# A nanobody against a BIG2 domain-containing protein

The target is a BIG2 domain-containing protein: MFTGSYGKLETNTATVTVNEKTVEVESVELDTITAEVKIGETIDLKATVKPDGATDKKLTWKSSDTELATVTQTGKVKGVSEGEVKITATSSNGKSAEATVTVSKPDTE

The starting nanobody, numbered sequentially along its chain: QVQLVESGGGLVQVGGSLRLSCVVSGSVSNLEDIGWYRQAPGKRREMVADINSNGRTYYAGSVKGRFTISRDNAKKTSYLQMNNVKPEDTGVYYCRLFDDDLYWGQGTQVTVSS

Folding the sequences together gives this model.
Amino acid sequence: MFTGSYGKLETNTATVTVNEKTVEVESVELDTITAEVKIGETIDLKATVKPDGATDKKLTWKSSDTELATVTQTGKVKGVSEGEVKITATSSNGKSAEATVTVSKPDTE
Amino acid sequence: QVQLVESGGGLVQVGGSLRLSCVVSGSVSNLEDIGWYRQAPGKRREMVADINSNGRTYYAGSVKGRFTISRDNAKKTSYLQMNNVKPEDTGVYYCRLFDDDLYWGQGTQVTVSS
């Protein structure tokens, strides 16, 4: 029987191959909470996972409306149609951050 | 590593039709959005159509009702059907795979003659 709660007395069998400790994600932060992108163009949203030493820093990115904007799994956002959309980055343990992206008409020049 | 190759461009009469193809080859982790862009001389490259991984489409107002974008994921190919073409449709047409590296094709020329 094993649990995440640590109160176990150290039993010194000669070799314990201990899996490396998991450092959980405590928070996800974005470099901005608002951004703009033109239809057909891209911007990058920059996410920071805390603490820096977290074991699994993978983020899943989601657009609240892929008809308005799509996002890659590294935070690149492409504008598709005019409107406002939420772009969310989420860690494997459910910590998240969100930006509102306004998609606007392309320049006519 | 990833290559996009457009084909099907050429000369077409006003009111005519043309079908462009974009074949994606190489190692891609995901076939996300595929977009068709065009660039006329002296103008910016603009997206004219886009199709996302779910098959949803976008069309620029200038081509809506005349152009149809589609995709065949098994063949890793996107098609742009251009109907009732107009002189302003003249330009180099590019396909683009929206991915972290933003892959583009080489472009195929479409020239609409009167």

All the structures and binding outcomes here come from computation, not from measurement.

## The CDR2 and CDR3 loops

Q: Do tyrosine in place of the binder's Ser53 and aspartate in place of its Leu102 leave predicted binding unchanged?

A: No, predicted binding goes up. Ser53 in CDR2 has no stable contact, whereas tyrosine reaches the target's Thr66. In CDR3, Asp102 rests against the target's Lys76 as leucine does, and its negative charge may suit that neighbor. Either edit could be responsible. This candidate becomes the template, the best design so far, on which further edits are made.

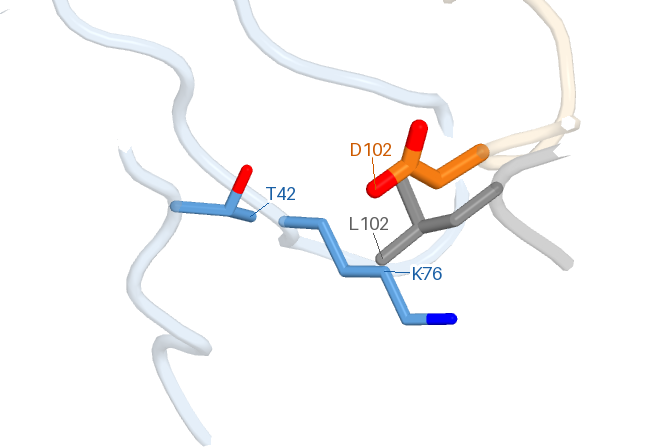
Aspartate in place of Leu102 near target Thr42 and Lys76, with the old side chain gray, the new one orange and target residues blue. Throughout, dashed lines are the polar contacts of just the one model drawn; the description keeps to bonds found in a majority of the models.

Q: Do glutamate in place of Asp99 and tyrosine in place of Asp102 give the binder better predicted affinity than the template has?

A: No, predicted affinity is far poorer, with no reliable binding position. In the template, Asp99 only grazes the target's Thr72 and Gln73, while Asp102 meets its Lys76. Both replacements are larger, so crowding is possible. Neither is kept.

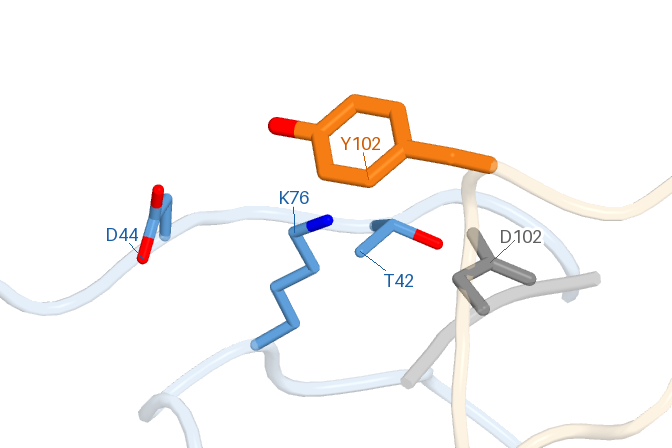
Tyrosine in place of Asp102, overlaid on the template's pose, with target Thr42, Asp44 and Lys76.

## Around the target's Lys78

Q: Tell me plainly: do asparagine in place of the binder's Asp33 and lysine in place of its Asp50 help or harm predicted binding?

A: They harm it severely, leaving no dependable predicted complex. Asp33 in CDR1 and Asp50 in CDR2 both form salt bridges with the target's Lys78, and Asp33 also hydrogen-bonds to its Thr70. Removing both negative charges and adding a positive one probably turns attraction into repulsion. The template stays.

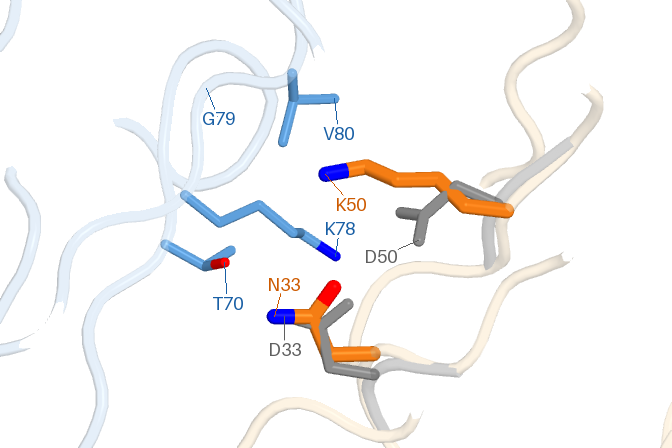
Asparagine in place of Asp33 and lysine in place of Asp50, overlaid on the template's pose, with target Thr70, Lys78, Gly79 and Val80.

Q: Could you advise me whether leucine in place of Phe98 and histidine in place of Asp100 weaken or strengthen the binder's modelled grip?

A: They greatly weaken the modelled grip, and the placement becomes uncertain. Phe98 in CDR3 lies across the target's strands, touching Thr42, Thr70 through Thr72, and Lys76 through Lys78. Asp100 makes only glancing contact here, so losing the broad, flat ring is the likelier problem, though the pairing prevents certainty. Both edits are dropped.

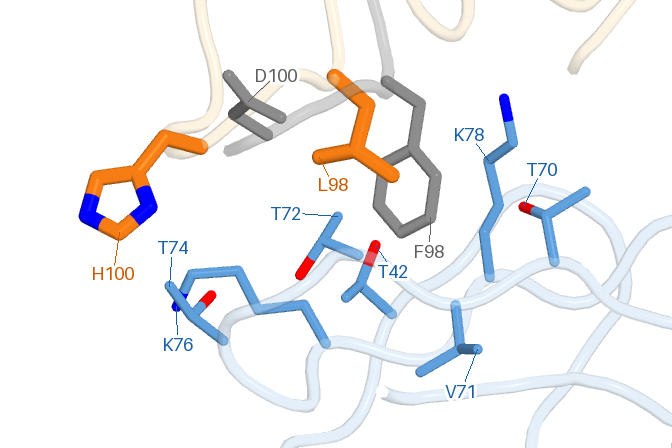
Leucine in place of Phe98 and histidine in place of Asp100, with target Thr42, Thr70, Thr72, Thr74, Lys76 and Lys78.

Q: Is predicted binding unchanged with leucine in place of the binder's Tyr58 and histidine in place of its Arg96?

A: No, predicted binding falls sharply, and no convincing arrangement emerges. Tyr58 in CDR2 leans on the target's Ile39. Arg96 in CDR3 hydrogen-bonds to the target's Thr42 and lies against its Lys78. The shorter replacements may not span those distances, and the template stands.

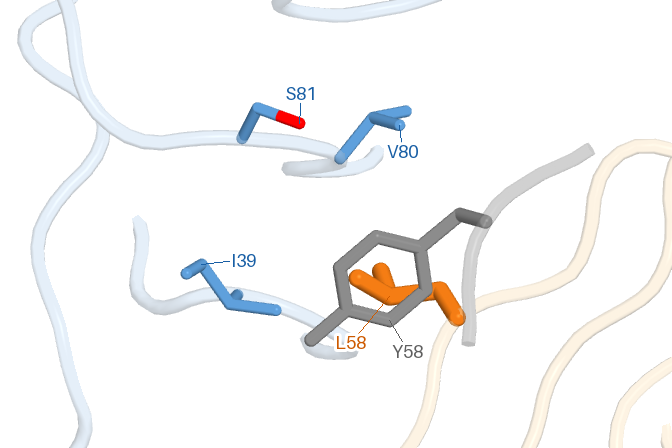
Leucine in place of Tyr58, with target Ile39, Val80 and Ser81.

## The CDR3 tip and its CDR2 partners

Q: With aspartate in place of Gly55 and threonine in place of Asp99, does the binder have better predicted affinity than the template?

A: Yes, predicted affinity is better. Position 55 makes no lasting contact before or after, and Thr99 merely brushes the target's Thr72 and Lys76. The gains lie elsewhere: the binder's Tyr58 reaches target Val80, and its Asp100 settles against target Thr74, hydrogen-bonding to the backbone. One or both edits may help position the loops. This is the new template.

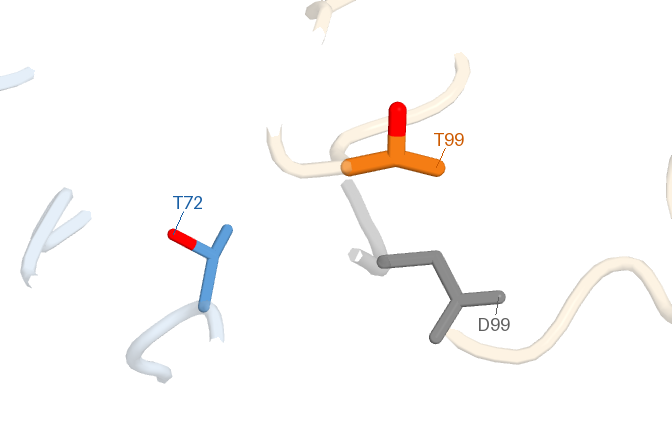
Threonine in place of Asp99, with target Thr72.

Q: Plainly, does glutamine in place of the binder's Phe98 help or harm predicted binding?

A: It harms it badly, and the model cannot place the binder with confidence. This lone edit shows that position 98 matters. The ring covers the carbon-rich parts of the target's threonines and lysines, along with Val77, a surface that a flexible, polar glutamine probably covers poorly. Phenylalanine stays.

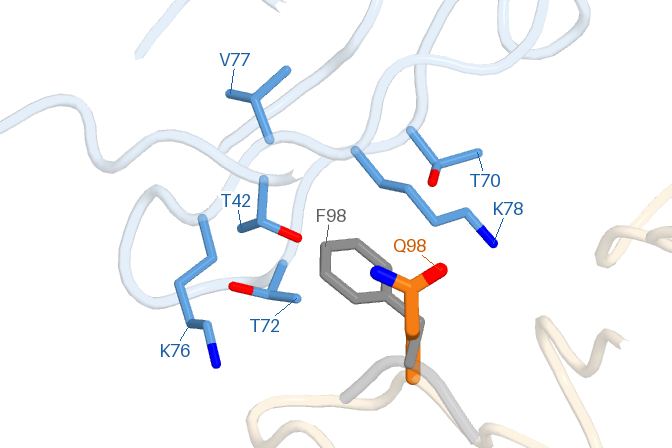
Glutamine in place of Phe98, overlaid on the template's pose, with target Thr42, Thr70, Thr72, Lys76, Val77 and Lys78.

Q: Would threonine in place of Asp33 and phenylalanine in place of Tyr53 weaken or strengthen the binder's predicted grip?

A: The predicted grip is much weaker, with no trustworthy docking. Threonine lacks Asp33's charge and may miss its hydrogen bond to the target's Thr70. Phenylalanine preserves the ring that meets the target's Thr66 but lacks the hydroxyl. The two effects cannot be separated, and neither edit is kept.

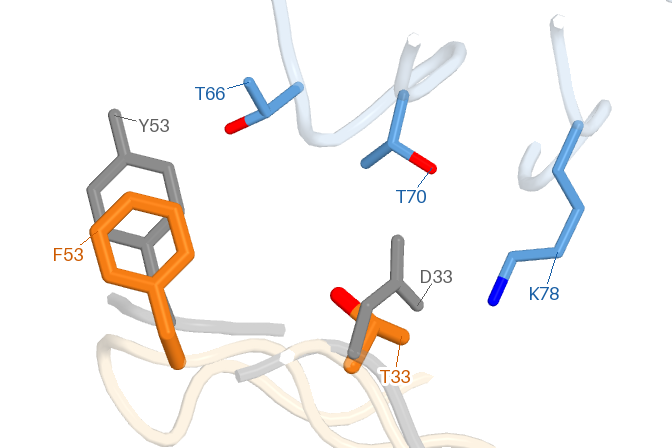
Threonine in place of Asp33 and phenylalanine in place of Tyr53, overlaid on the template's pose, with target Thr66, Thr70 and Lys78.

Q: Do proline in place of the binder's Tyr53 and tryptophan in place of its Phe98 leave computed binding unchanged?

A: No, computed binding drops steeply. Tryptophan keeps phenylalanine's contacts and adds the target's Val71, but proline loses touch with its Thr66. The binder's Arg44 also loses a salt bridge to target Asp107, while its Arg96 and Asp100 lose hydrogen bonds to target Thr42 and the Thr74 backbone. The bigger ring or a stiffened CDR2 may shift the binder. The template holds.

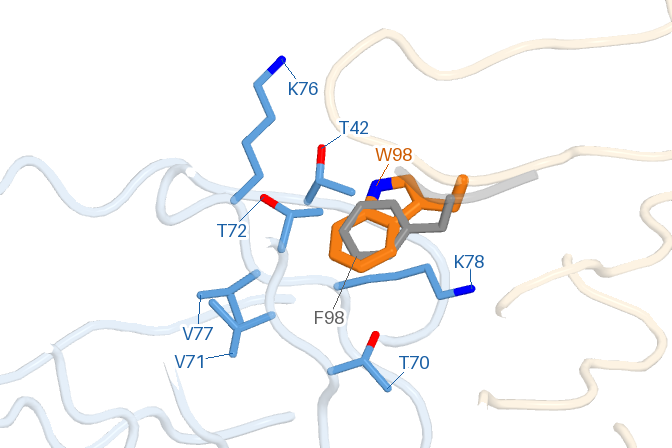
Tryptophan in place of Phe98, with target Thr42, Thr70, Val71, Thr72, Lys76, Val77 and Lys78.

Q: Do threonine in place of Tyr53 and glutamate in place of Asp102 give the binder better predicted affinity than the template?

A: No, predicted affinity is much poorer, and the binder's position is unresolved. Threonine may be too short to reach the target's Thr66. Asp102 only skims the target's Lys76, and glutamate keeps its charge, so these contacts hardly explain so large a loss. Both edits are discarded.

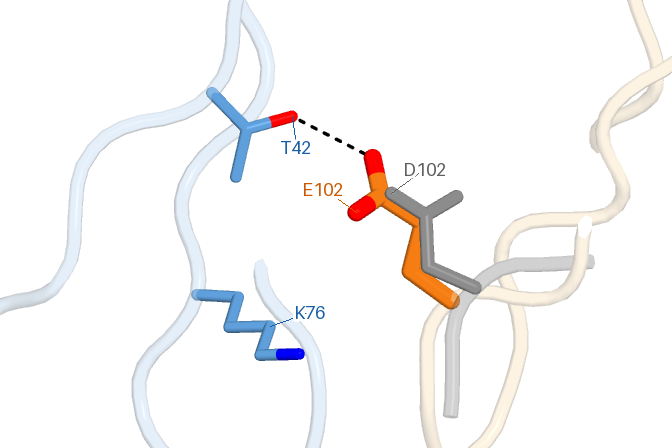
Glutamate in place of Asp102, with target Thr42 and Lys76.

Q: Tell me plainly whether asparagine in place of the binder's Tyr53 and arginine in place of its Tyr58 help or harm modelled binding.

A: They do heavy harm, and no credible complex is modelled. CDR2 gives up the ring on the target's Thr66 and the ring on its Ile39 and Val80. Charged arginine seems a poor match for that hydrophobic pair, though asparagine may contribute too. The template is unchanged.

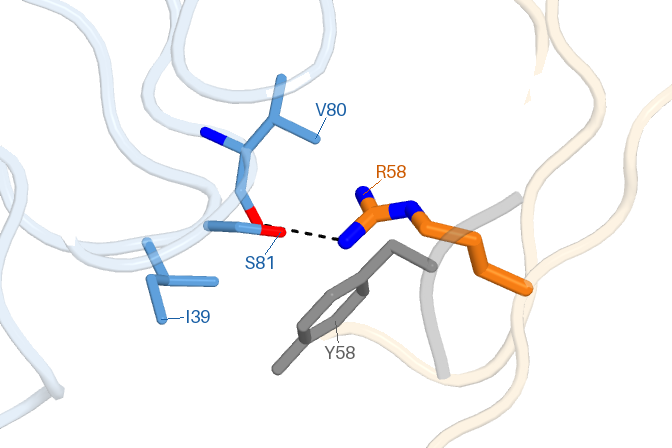
Arginine in place of Tyr58, with target Ile39, Val80 and Ser81.

Q: Could you tell me whether tyrosine in place of both Asp50 and Asp100 weakens or strengthens the binder's expected grip?

A: The expected grip weakens greatly, with no settled orientation. Asp50 pairs with the target's Lys78. In this template, Asp100 hydrogen-bonds to the target's Thr72 and Thr74 side chains and its Gln73 and Thr74 backbone. Bulky, neutral rings probably reproduce neither arrangement, so both aspartates stay.

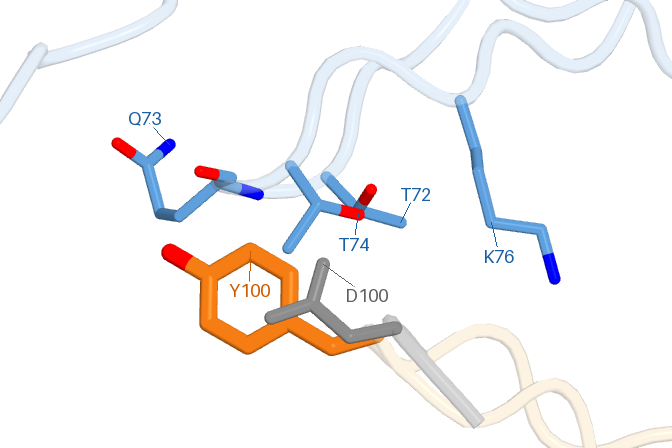
Tyrosine in place of Asp100, overlaid on the template's pose, with target Thr72, Gln73, Thr74 and Lys76.

Q: Does tyrosine in place of both the binder's Arg96 and its Phe98 leave predicted binding unchanged?

A: No, predicted binding goes far down, and the fit becomes unreliable. Arg96 hydrogen-bonds to the target's Gly40 backbone and Thr42, which tyrosine is unlikely to mimic. At position 98, the extra hydroxyl may not fit against the target's strands. Either could be the cause, and neither is carried forward.

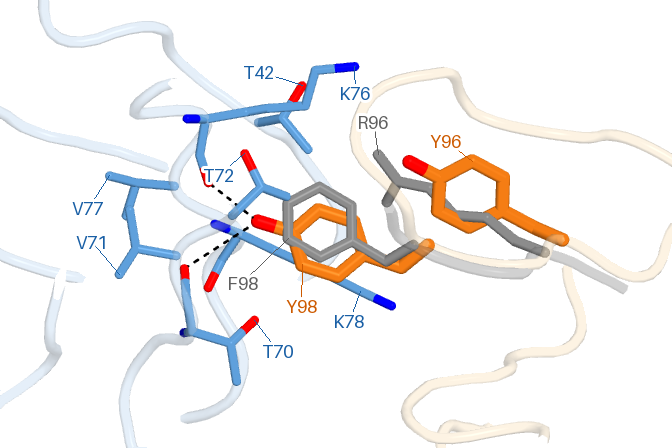
Tyrosine in place of both Arg96 and Phe98, with target Thr42, Thr70, Val71, Thr72, Lys76 and Lys78.

## The Thr66 loop and neighboring strands

Q: Does asparagine in place of both Asp33 and Arg56 give the binder better predicted affinity than the template?

A: No, predicted affinity is about equal. Asn33 keeps the hydrogen bond to the target's Thr70 but loses the salt bridge to its Lys78. Asn56 in CDR2 still touches the target's Glu67, trading a salt bridge there for a hydrogen bond to Thr66. Both bridges therefore look dispensable, which casts suspicion on Lys50 in the earlier Asn33 candidate. The template stays.

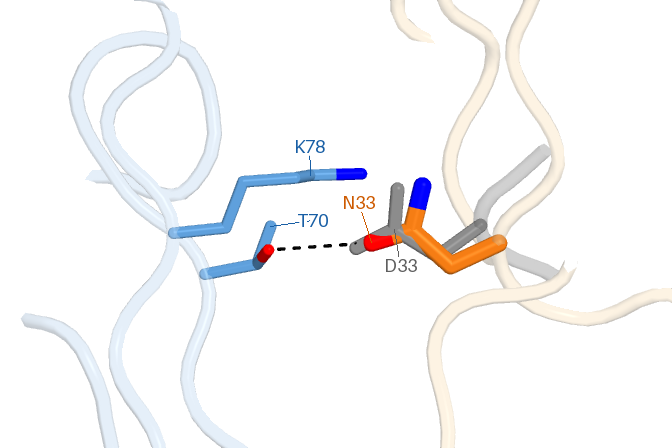
Asparagine in place of Asp33, with target Thr70 and Lys78.

Q: Put plainly, do glycine in place of the binder's Asp33 and glycine in place of its Phe98 help or harm predicted binding?

A: They harm it greatly, leaving no well-defined predicted complex. With no side chains, these positions cannot supply the hydrogen bond to the target's Thr70, the salt bridge to its Lys78 or the ring across its strands. The loops may also grow floppier. Both edits are set aside.

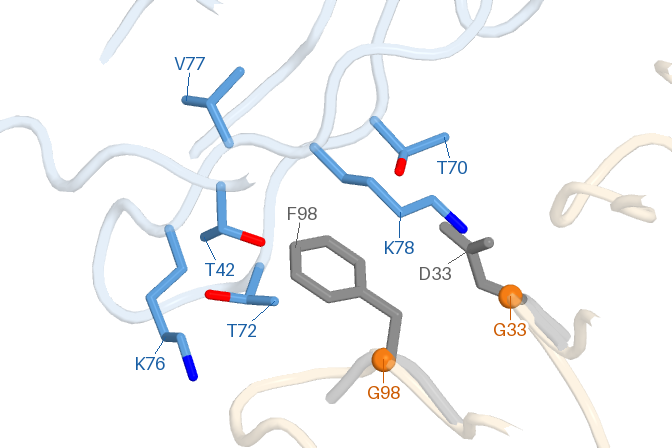
Glycine in place of both Asp33 and Phe98, overlaid on the template's pose, with target Thr42, Thr70, Thr72, Lys76 and Lys78.

Q: Could you advise me whether lysine in place of Arg56 weakens or strengthens the binder's predicted grip?

A: It strengthens the predicted grip. Lysine still lies against the target's Glu67, but arginine's salt bridge is gone, so the contacts do not explain the gain. A slimmer side chain that keeps the positive charge may simply sit more easily there. This candidate becomes the template.

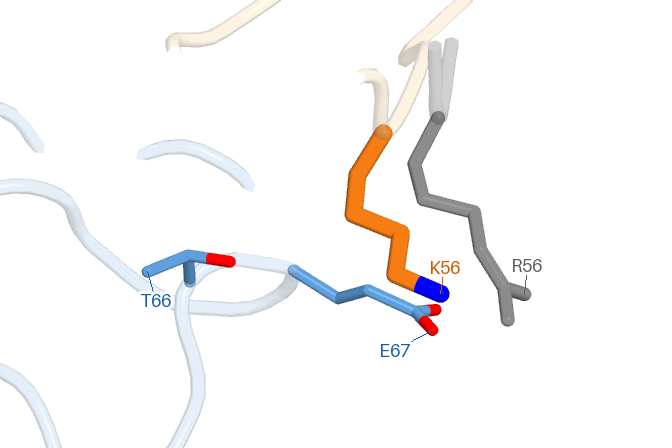
Lysine in place of Arg56, with target Thr66 and Glu67.

Q: Does isoleucine in place of the binder's Asp50 leave modelled binding unchanged?

A: No, modelled binding plunges, and the binder finds no secure position. Hydrophobic isoleucine cannot form Asp50's salt bridge with the target's Lys78. As the only edit, it suggests that this charge pair is central, in keeping with the lysine and tyrosine candidates at this position. Aspartate stays.

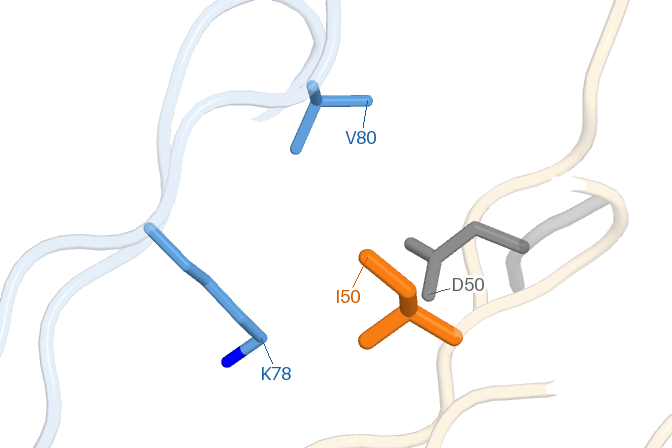
Isoleucine in place of Asp50, with target Lys78 and Val80.

Q: Do glutamine in place of Asn52 and glutamate in place of Tyr58 give the binder better predicted affinity than the template?

A: No, predicted affinity is far poorer, with the docking left in doubt. Asn52 in CDR2 hydrogen-bonds to the target's Thr66 backbone and touches its Thr70, and longer glutamine may overshoot. Glutamate puts a charge where a ring covers the target's Ile39 and Val80. Neither edit is adopted.

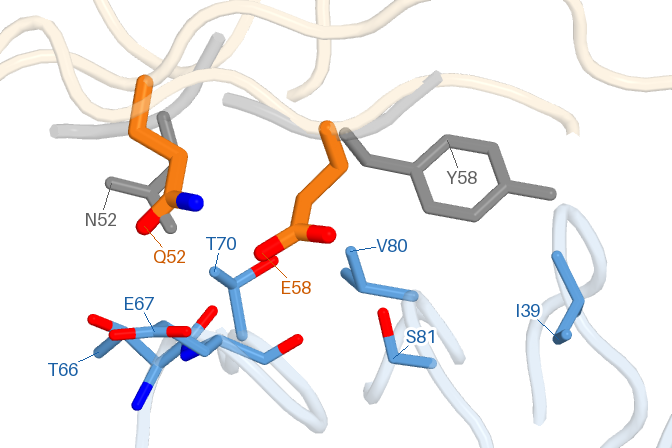
Glutamine in place of Asn52 and glutamate in place of Tyr58, overlaid on the template's pose, with target Ile39, Thr66, Thr70 and Val80.

## The CDR1 loop

Q: Tell me plainly whether isoleucine in place of the binder's Val28 and aspartate in place of its Glu32 help or harm predicted binding.

A: Neither, really: predicted binding is about the same. Both edits are conservative, and neither position has a consistent target contact before or after. The binder's Lys43 and Arg44 pick up contacts with the target's Glu109, to no evident benefit. The template is retained.

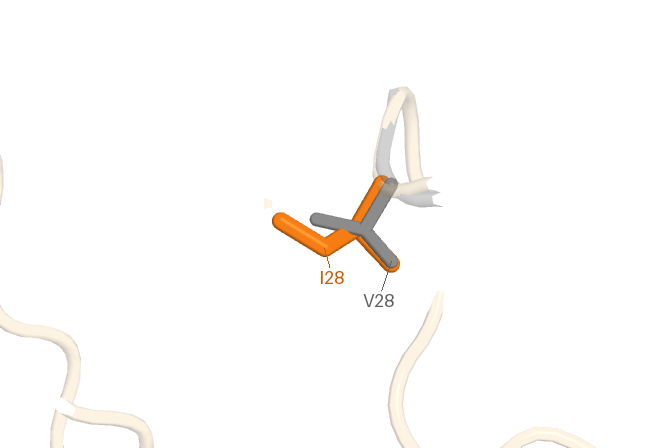
Isoleucine in place of Val28, with no target residue close enough to draw.

## The whole interface

The best design is the Lys56 candidate, which also carries Tyr53, Asp55, Thr99 and Asp102. It has a confidently modelled interface and far better predicted binding than the starting nanobody.

Its sequence is: QVQLVESGGGLVQVGGSLRLSCVVSGSVSNLEDIGWYRQAPGKRREMVADINYNDKTYYAGSVKGRFTISRDNAKKTSYLQMNNVKPEDTGVYYCRLFTDDDYWGQGTQVTVSS

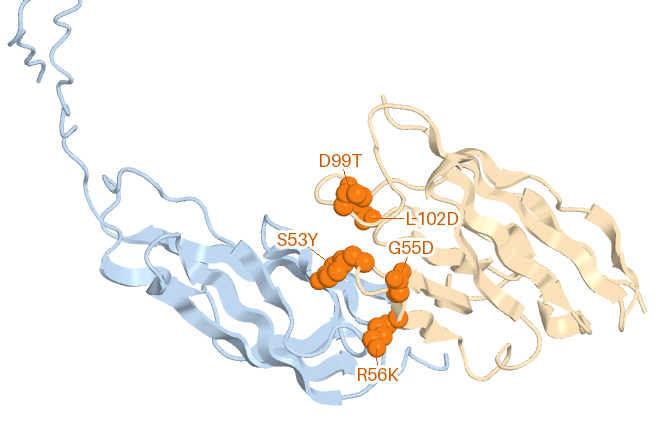
The final complex, with the target pale blue, the binder pale orange and side chains that differ from the start as orange spheres.

For this target, the predictions favor phenylalanine at binder position 98, lying across the target's strands, and aspartate at 50, paired with target Lys78. Single edits support both. Binder position 33 seems to need a hydrogen bond to target Thr70 more than a charge.

On evidence from paired edits, the predictions also favor keeping the binder's Arg96 against target Gly40 and Thr42, its Asp100 against target Thr72 and Thr74, and its Tyr58 over target Ile39 and Val80. The target's Thr66 loop appears to suit compact, polar Asn52 and aromatic Tyr53 on the binder, with lysine preferred to arginine at 56.

The predictions argue against hydrophobic or positive side chains at binder position 50, against giving up phenylalanine at 98, and, less firmly, against a charge at 58.